# Designing a nanobody against a DUF721 protein

The target, a DUF721 domain-containing protein from Candidatus Saccharibacteria bacterium: MTNSIADLLPKERFEEPSEVRIIKDFIWKNYQQTAKVSVHTTQIIIQVPSSALAGALRVHLHNLQQLCQTNKRLILRIGS

The starting nanobody, numbered sequentially like the target: EVQLVESGGGLVQAGGSLRLSCVASGITLGGFGMAWYRQPPGNERDWVATIFEEIKRYADSVKGRFTVSRDNAKNTLYLQMNSLEPEDTATYYCWDLKHNIWGQGTLVTVSS

This is the structural model for those sequences.
């Protein structure tokens, strides 16, 4: 087995947590919008550019939790 | 016009298997999110499974028995249901998360 840990380039690229990637990809693929996503101890904050997108995403928060395999609370915030 | 049509439901004995299909028209299925829900008689719709890109997730009550999949060439979402139990009796719906569209449903009845 090649030493994938010794291939340190991925870690030095500061790769995003999988939750962040999944949520950003979901928003992009479904709505062609960008969002800022941050993961905290008990919650994940999803910052979107409009109230319209926040409203649309609210019906999908359960699916997003399942996709991320997280029990953290998903919090929608409006802002750029 | 975007439409989702479920099929493959029917009457099956406990322990049996069924494969549900959800054919999309007016859109091309891709990597965006889709889900299966079910509504048991006299109850609210319950989440069953979600697929987004290569990621698949299942409700605890169906894990190990149900498999969701997508065939983009046939523009079809599938739900393979194995080891069916009477508690799986419900109308099954597919849901297109991108367009917020539901199908009309297909009835699955599992007899003991």
């Amino acid at each position: 087995m090649t030493n994938s840990i010794a291939d340190l380039l991925p870690k030095e690229r500061f790769e995003e947590p999988s939750e962040v990637r999944i949520i950003k990809d979901f928003i992009w693929k479904n709505y062609q919008q960008t969002a800022k996503v941050s993961v905290h101890t008990t919650q994940i904050i999803i910052q979107v550019p409009s109230s319209a997108l926040a409203g649309a995403l609210r019906v999908h928060l359960h699916n997003l939790q399942q996709l991320c395999q997280t029990n953290k609370r998903l919090i929608l915030r409006i802002g750029s | 016009e975007v439409q989702l049509v479920e099929s493959g439901g029917g009457l099956v004995q406990a322990g049996g298997s069924l494969r549900l299909s959800c054919v999309a028209s007016g859109i091309t299925l891709g990597g965006f999110g889709m889900a299966w829900y079910r509504q048991p008689p006299g109850n609210e719709r319950d989440w069953v499974a979600t697929i987004f890109e290569e990621i698949k997730r299942y409700a605890d009550s169906v894990k190990g028995r149900f498999t969701v999949s997508r065939d983009n060439a046939k523009n079809t979402l599938y739900l393979q249901m194995n080891s069916l139990e009477p508690e799986d009796t419900a109308t099954y719906y597919c849901w297109d998360l991108k367009h917020n569209i539901w199908g009309q449903g297909t009835l699955v009845t599992v007899s003991s």

Every structure and binding outcome here comes from computational prediction, not measurement.

## Mutant 1

Q: What does serine in place of the nanobody's Glu53 do?

A: It is expected to hurt. In the incumbent, this CDR2 glutamate sits near target Asp25. Removing a like charge sounds attractive, but the mutant has no reliable pose to explain the loss.

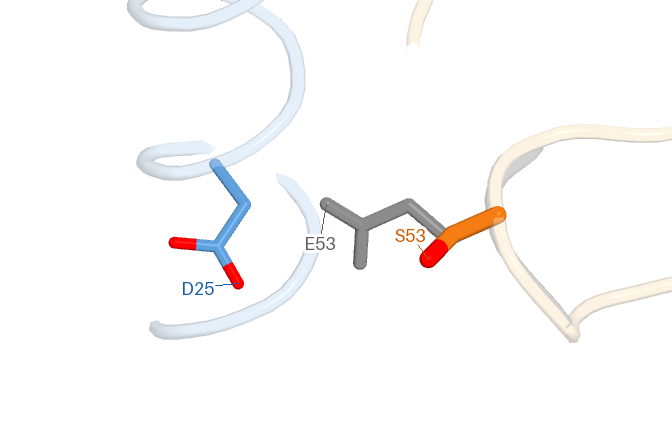
Serine in place of Glu53, overlaid on the incumbent's pose near target Asp25, with old side chains gray, new ones orange and target residues blue. These views use one predicted model apiece and draw its polar contacts as dashes; the text counts only contacts that most of the models share.

## Mutant 2

Q: What about glutamine in place of Gly31 and histidine in place of Ala35, both in CDR1?

A: The pair comes out far behind in the prediction. The originals only graze target Lys29 and Asn63, respectively. Larger side chains may crowd the interface, though the mutant's placement is uncertain.

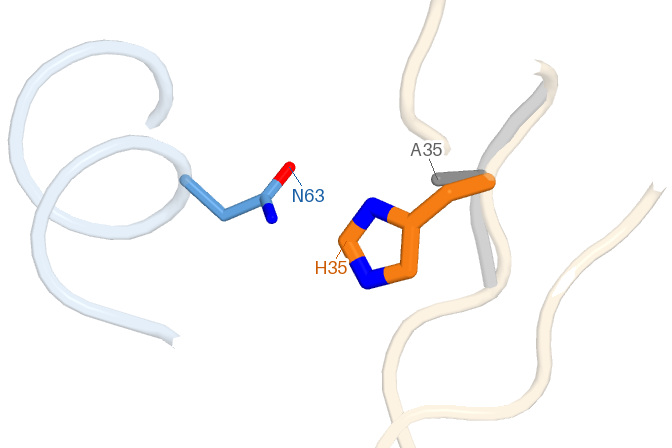
Histidine in place of Ala35, overlaid on the incumbent's pose beside target Asn63.

## Mutant 3

Q: How does leucine fare in place of CDR2's Phe52?

A: Binding is predicted to weaken. Phe52 rests against target Asp25, Phe26, Lys29 and Leu67. Leucine may be too small to span that patch, and no dependable pose emerges.

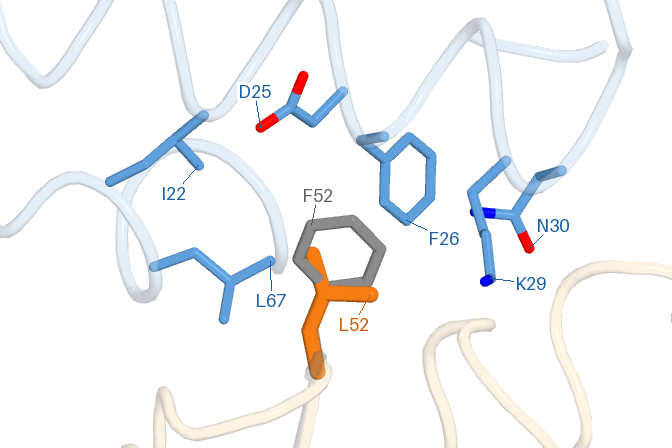
Leucine in place of Phe52, overlaid on the incumbent's pose near target Asp25, Phe26, Lys29 and Leu67.

## Mutant 4

Q: What happens with isoleucine in place of Phe32 and methionine in place of Leu97?

A: This mutant is predicted to bind more tightly and becomes the incumbent. Ile32 only brushes target Asn30, where phenylalanine packed. In CDR3, Met97 keeps leucine's contacts with target Phe26, His60 and Asn63, including the backbone hydrogen bond to His60. Flexible methionine may fit better, but neither change is tested alone.

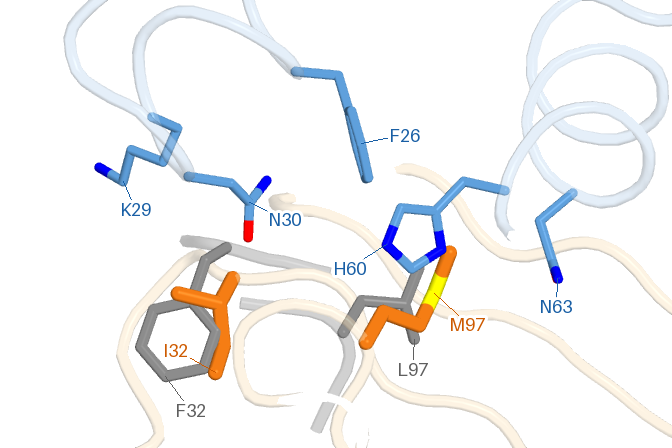
Methionine in place of Leu97 and isoleucine in place of Phe32, with target Phe26, Asn30, His60 and Asn63.

## Mutant 5

Q: Suppose CDR2 takes leucine in place of Phe52, serine in place of Glu53 and leucine in place of Ile55?

A: The trio is expected to hurt badly, and its pose is unresolved. Ile55 had packed against target Ile22 and Leu67. The other two changes each lost alone, so the new leucine at 55 need not be responsible.

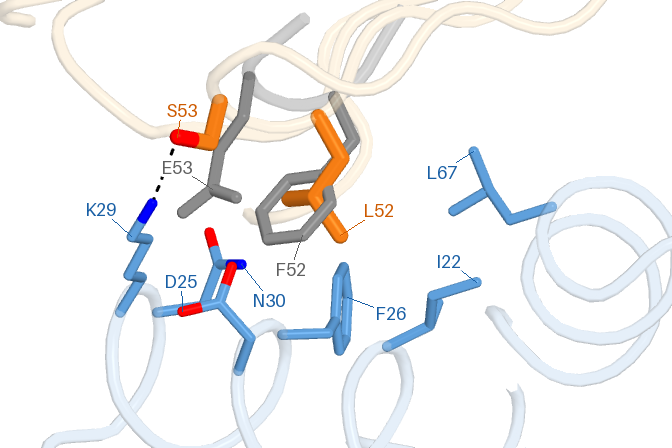
Leucine in place of Phe52 and serine in place of Glu53, near target Asp25, Phe26 and Lys29.

## Mutant 6

Q: And leucine in place of Phe52 with phenylalanine in place of Asn100?

A: Much weaker binding is predicted, with no convincing pose. CDR3's Asn100 had no steady target contact to lose, so the missing ring at 52 is again a suspect.

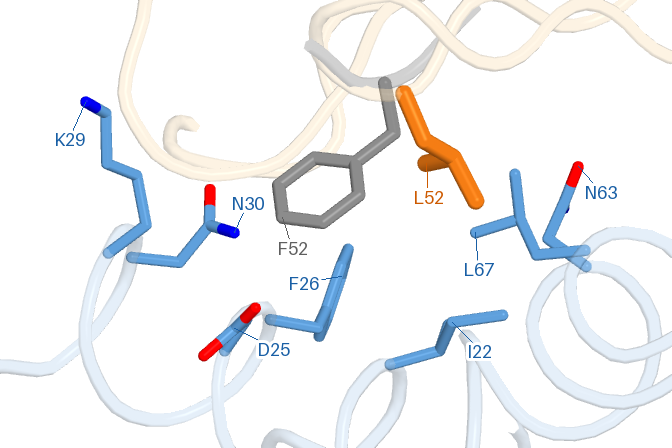
Leucine in place of Phe52, overlaid on the incumbent's pose near target Asp25, Phe26 and Leu67.

## Mutant 7

Q: What does tryptophan in place of Phe52 bring?

A: It comes out behind in the prediction. The larger ring still meets target Asp25, Phe26 and Leu67 but loses Lys29, while the nanobody's Glu53 no longer sits near Asp25. With leucine also losing, the site seems to suit phenylalanine's size and shape.

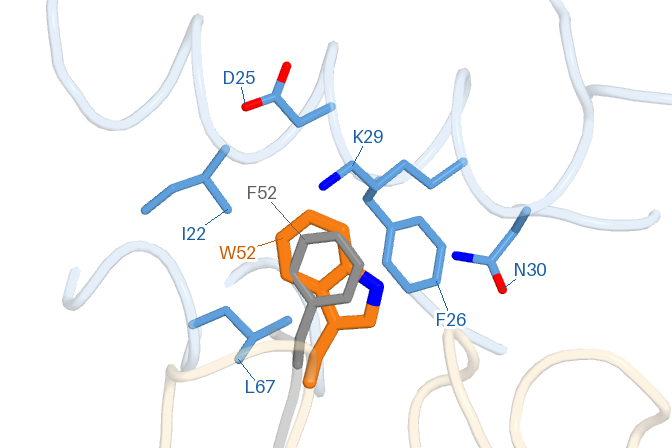
Tryptophan in place of Phe52, with target Asp25, Phe26, Lys29 and Leu67.

## Mutant 8

Q: How about serine in place of Glu53, leucine in place of Ile55 and serine in place of Trp95?

A: Predicted binding is much tighter, and all three carry forward. Leu55 keeps the hydrophobic contacts with target Ile22 and Leu67. Neither serine steadily touches the target, so the like charge near Asp25 disappears, as does Trp95's packing against target Val59 and His60.

CDR3 gains hydrogen bonds from Met97's backbone to target Tyr31 and from Asn100 to target His60. Removing the bulky tryptophan may let the loop settle, but credit belongs to the combination, especially since Ser53 alone lost.

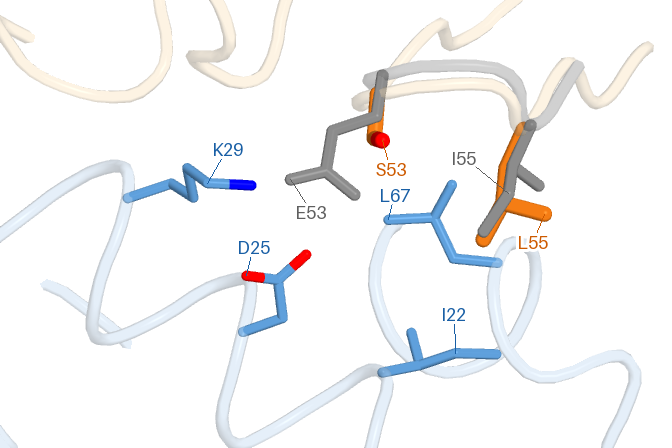
Leucine in place of Ile55 and serine in place of Glu53, near target Ile22, Asp25 and Leu67.

## Mutant 9

Q: What follows from serine in place of Phe52 and leucine in place of Arg57?

A: The prediction puts this mutant far behind, without a trustworthy pose. CDR2's Arg57 had hydrogen-bonded to the backbone of target Gln66 and Leu67 and lain against both and Gln69. Leucine's side chain cannot make those bonds, and serine offers little of Phe52's packing surface.

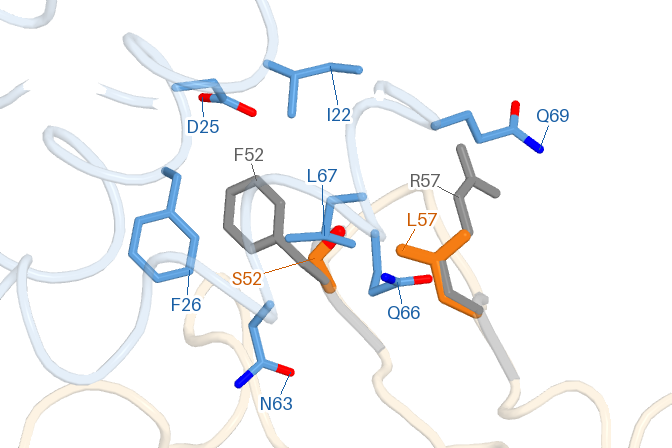
Leucine in place of Arg57 and serine in place of Phe52, overlaid on the incumbent's pose near target Phe26, Gln66, Leu67 and Gln69.

## Mutant 10

Q: What if we combine tryptophan in place of Phe52, leucine in place of Arg57 and arginine in place of Lys98?

A: Together they are expected to hurt greatly. Arginine keeps the charge of CDR3's Lys98, which lay against target Asn30, but Arg57's bonding group is gone and tryptophan has already lost alone. The pose is too uncertain to apportion blame.

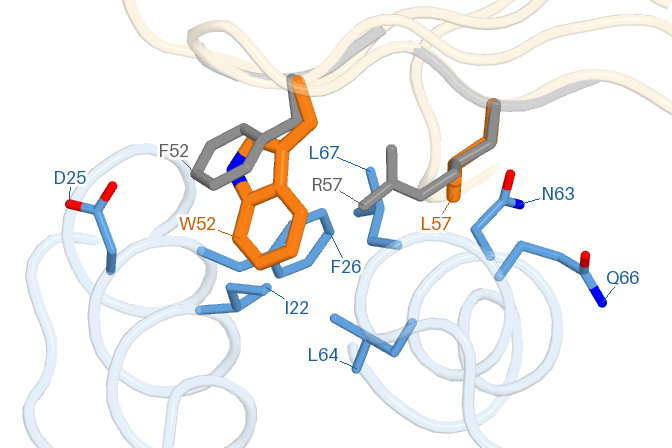
Tryptophan in place of Phe52 and leucine in place of Arg57, overlaid on the incumbent's pose near target Phe26, Gln66 and Leu67.

## Mutant 11

Q: What is the effect of aspartate in place of Gly31?

A: It is expected to help, giving a new incumbent. Asp31 packs against target Lys29, which glycine hardly reached, and their opposite charges plausibly contribute. The gain comes despite Lys98 leaving target Asn30 and Asn100 losing its hydrogen bond to target His60.

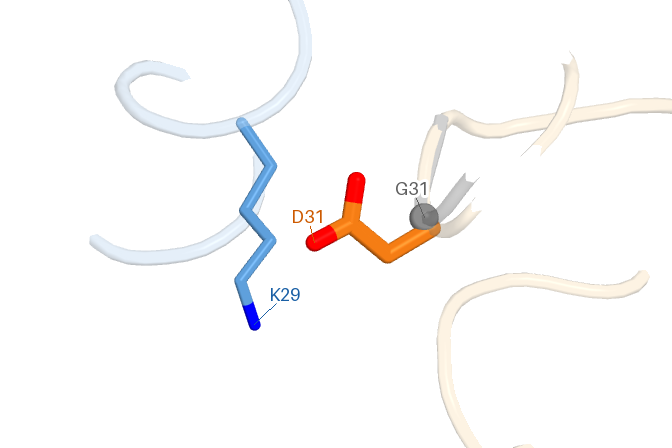
Aspartate in place of Gly31, beside target Lys29.

## Mutant 12

Q: How do glycine in place of Asp31 and phenylalanine in place of Met97 fare?

A: They come out far behind in the prediction, with no settled pose. Glycine undoes the previous gain at target Lys29, and a rigid ring may fit poorly where methionine nestles among target Phe26, His60 and Asn63.

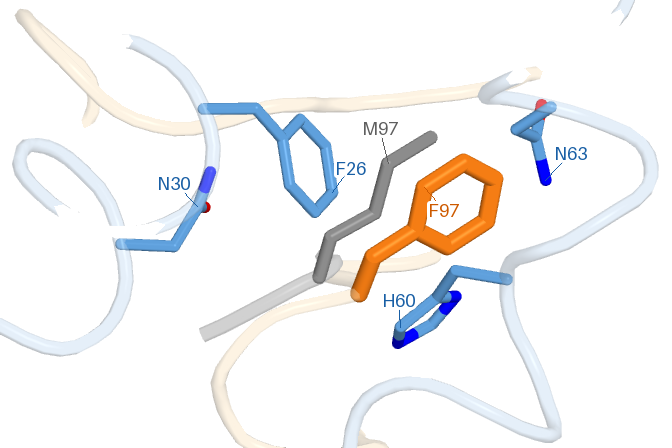
Phenylalanine in place of Met97, overlaid on the incumbent's pose near target Phe26, His60 and Asn63.

## Mutant 13

Q: And glycine in place of Asp31 with proline in place of Asn100?

A: This mutant is predicted to bind far more weakly. Asn100 only skims target Val59 and His60, so beyond the loss of Asp31, proline may distort CDR3's backbone. No reliable pose confirms this.

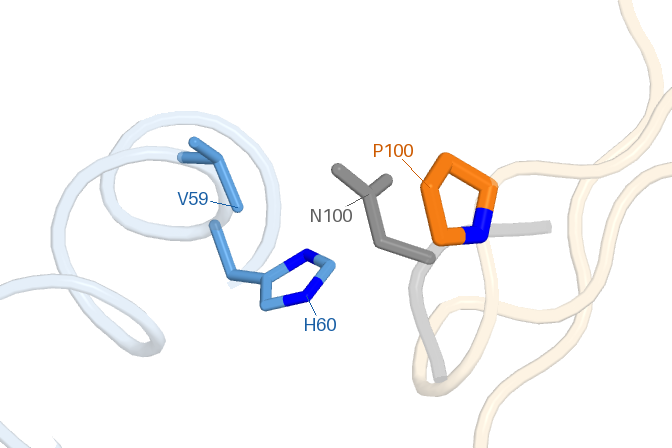
Proline in place of Asn100, near target Val59 and His60.

## Mutant 14

Q: What about leucine in place of Asp96 and asparagine in place of Lys98?

A: These CDR3 changes are expected to hurt considerably, and leave the pose in doubt. Asp96 lightly touches target His60, while Lys98 hydrogen-bonds to target Gln32, a reach that shorter asparagine may not manage.

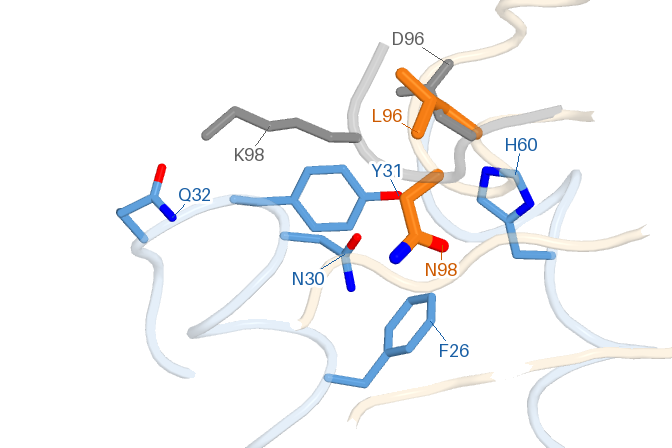
Asparagine in place of Lys98 and leucine in place of Asp96, overlaid on the incumbent's pose near target Gln32 and His60.

## Mutant 15

Q: What comes of glycine in place of Asp31 and methionine in place of Lys98?

A: Predicted binding is far weaker, and the placement unclear. Methionine approaches lysine's length but lacks the amine for bonding to target Gln32. Asp31 goes too, so the costs cannot be separated.

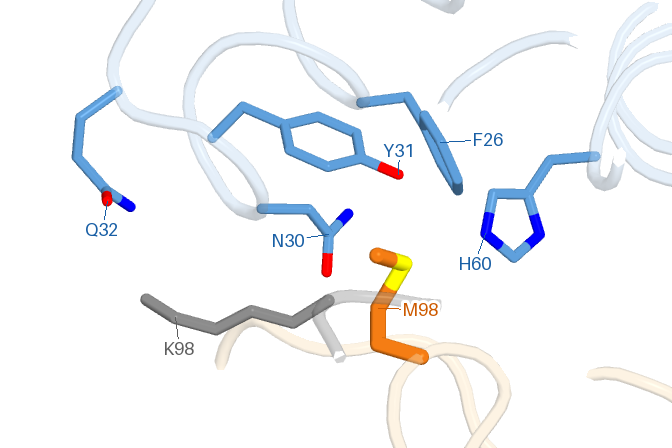
Methionine in place of Lys98, near target Asn30, Tyr31 and Gln32.

## Mutant 16

Q: How about leucine in place of Ile32, serine in place of Ala35 and isoleucine in place of Leu55?

A: The mutant falls far behind in the prediction. Ser35 gains a hydrogen bond to target Asn63, but Leu32 loosens the packing against target Asn30, and Lys98 loses its bond to target Gln32. Ile55 still meets target Ile22 and Leu67. An added hydrogen bond evidently guarantees little.

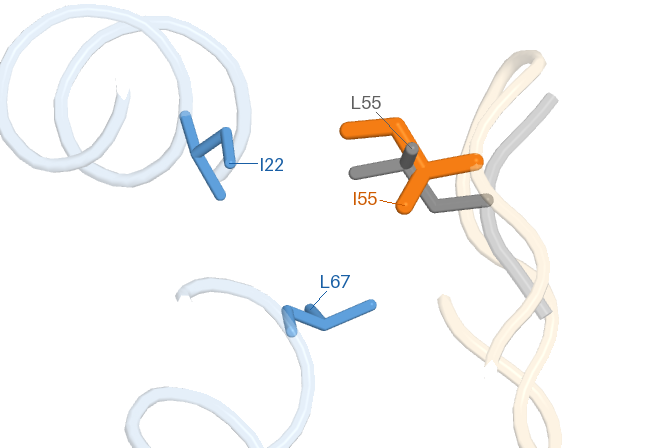
Isoleucine in place of Leu55, with target Ile22 and Leu67.

## Mutant 17

Q: What do isoleucine in place of Leu55 and leucine in place of Met97 do?

A: Much weaker binding is predicted, although both positions keep their partners. Hydrogen bonds from framework Trp47 to target Asn63 and from Lys98 to target Gln32 disappear. Meanwhile Arg57 gains one to target Gln69, and Lys98 and Asn100 pack against target Asn30 and His60, respectively. These trades do not clearly explain so large a drop.

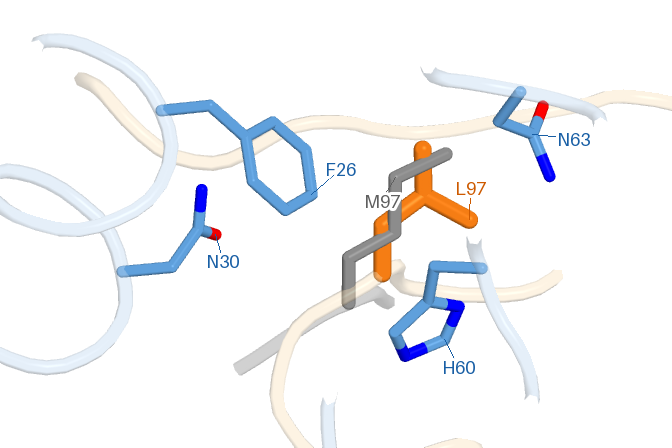
Leucine in place of Met97, with target Phe26, His60 and Asn63.

## What this target wants

The best design is mutant 11: EVQLVESGGGLVQAGGSLRLSCVASGITLGDIGMAWYRQPPGNERDWVATIFSELKRYADSVKGRFTVSRDNAKNTLYLQMNSLEPEDTATYYCSDMKHNIWGQGTLVTVSS

It carries Asp31, Ile32, Ser53, Leu55, Ser95 and Met97, and comes out far ahead of the start, with a confidently predicted interface.

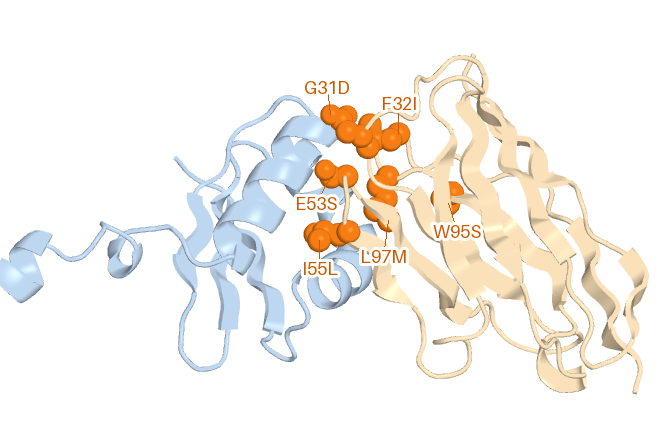
The final complex, target pale blue and nanobody pale orange, with side chains that differ from the start as orange spheres.

The predictions favor hydrophobic side chains of particular shapes against the target's helices: Phe52 over target Phe26 and Leu67, Leu55 against target Ile22 and Leu67, and Met97 among target Phe26, His60 and Asn63. Ile32 rests against target Asn30.

Around these, they favor acidic Asp31 beside target Lys29 and long, hydrogen-bonding side chains: Arg57 to the backbone of target Gln66 and Leu67, and Lys98 to target Gln32. The nanobody's Tyr37, Trp47 and Thr50 all hydrogen-bond to target Asn63, though none is varied here.

Only the preferences at 31 and 52, and the cost of Ser53 by itself, rest on single changes. The serines at 53 and 95 are favored as a package with Leu55. The predictions argue against replacing Phe52, returning position 31 to glycine and, less certainly, giving up Arg57 or Lys98 or restoring isoleucine at 55.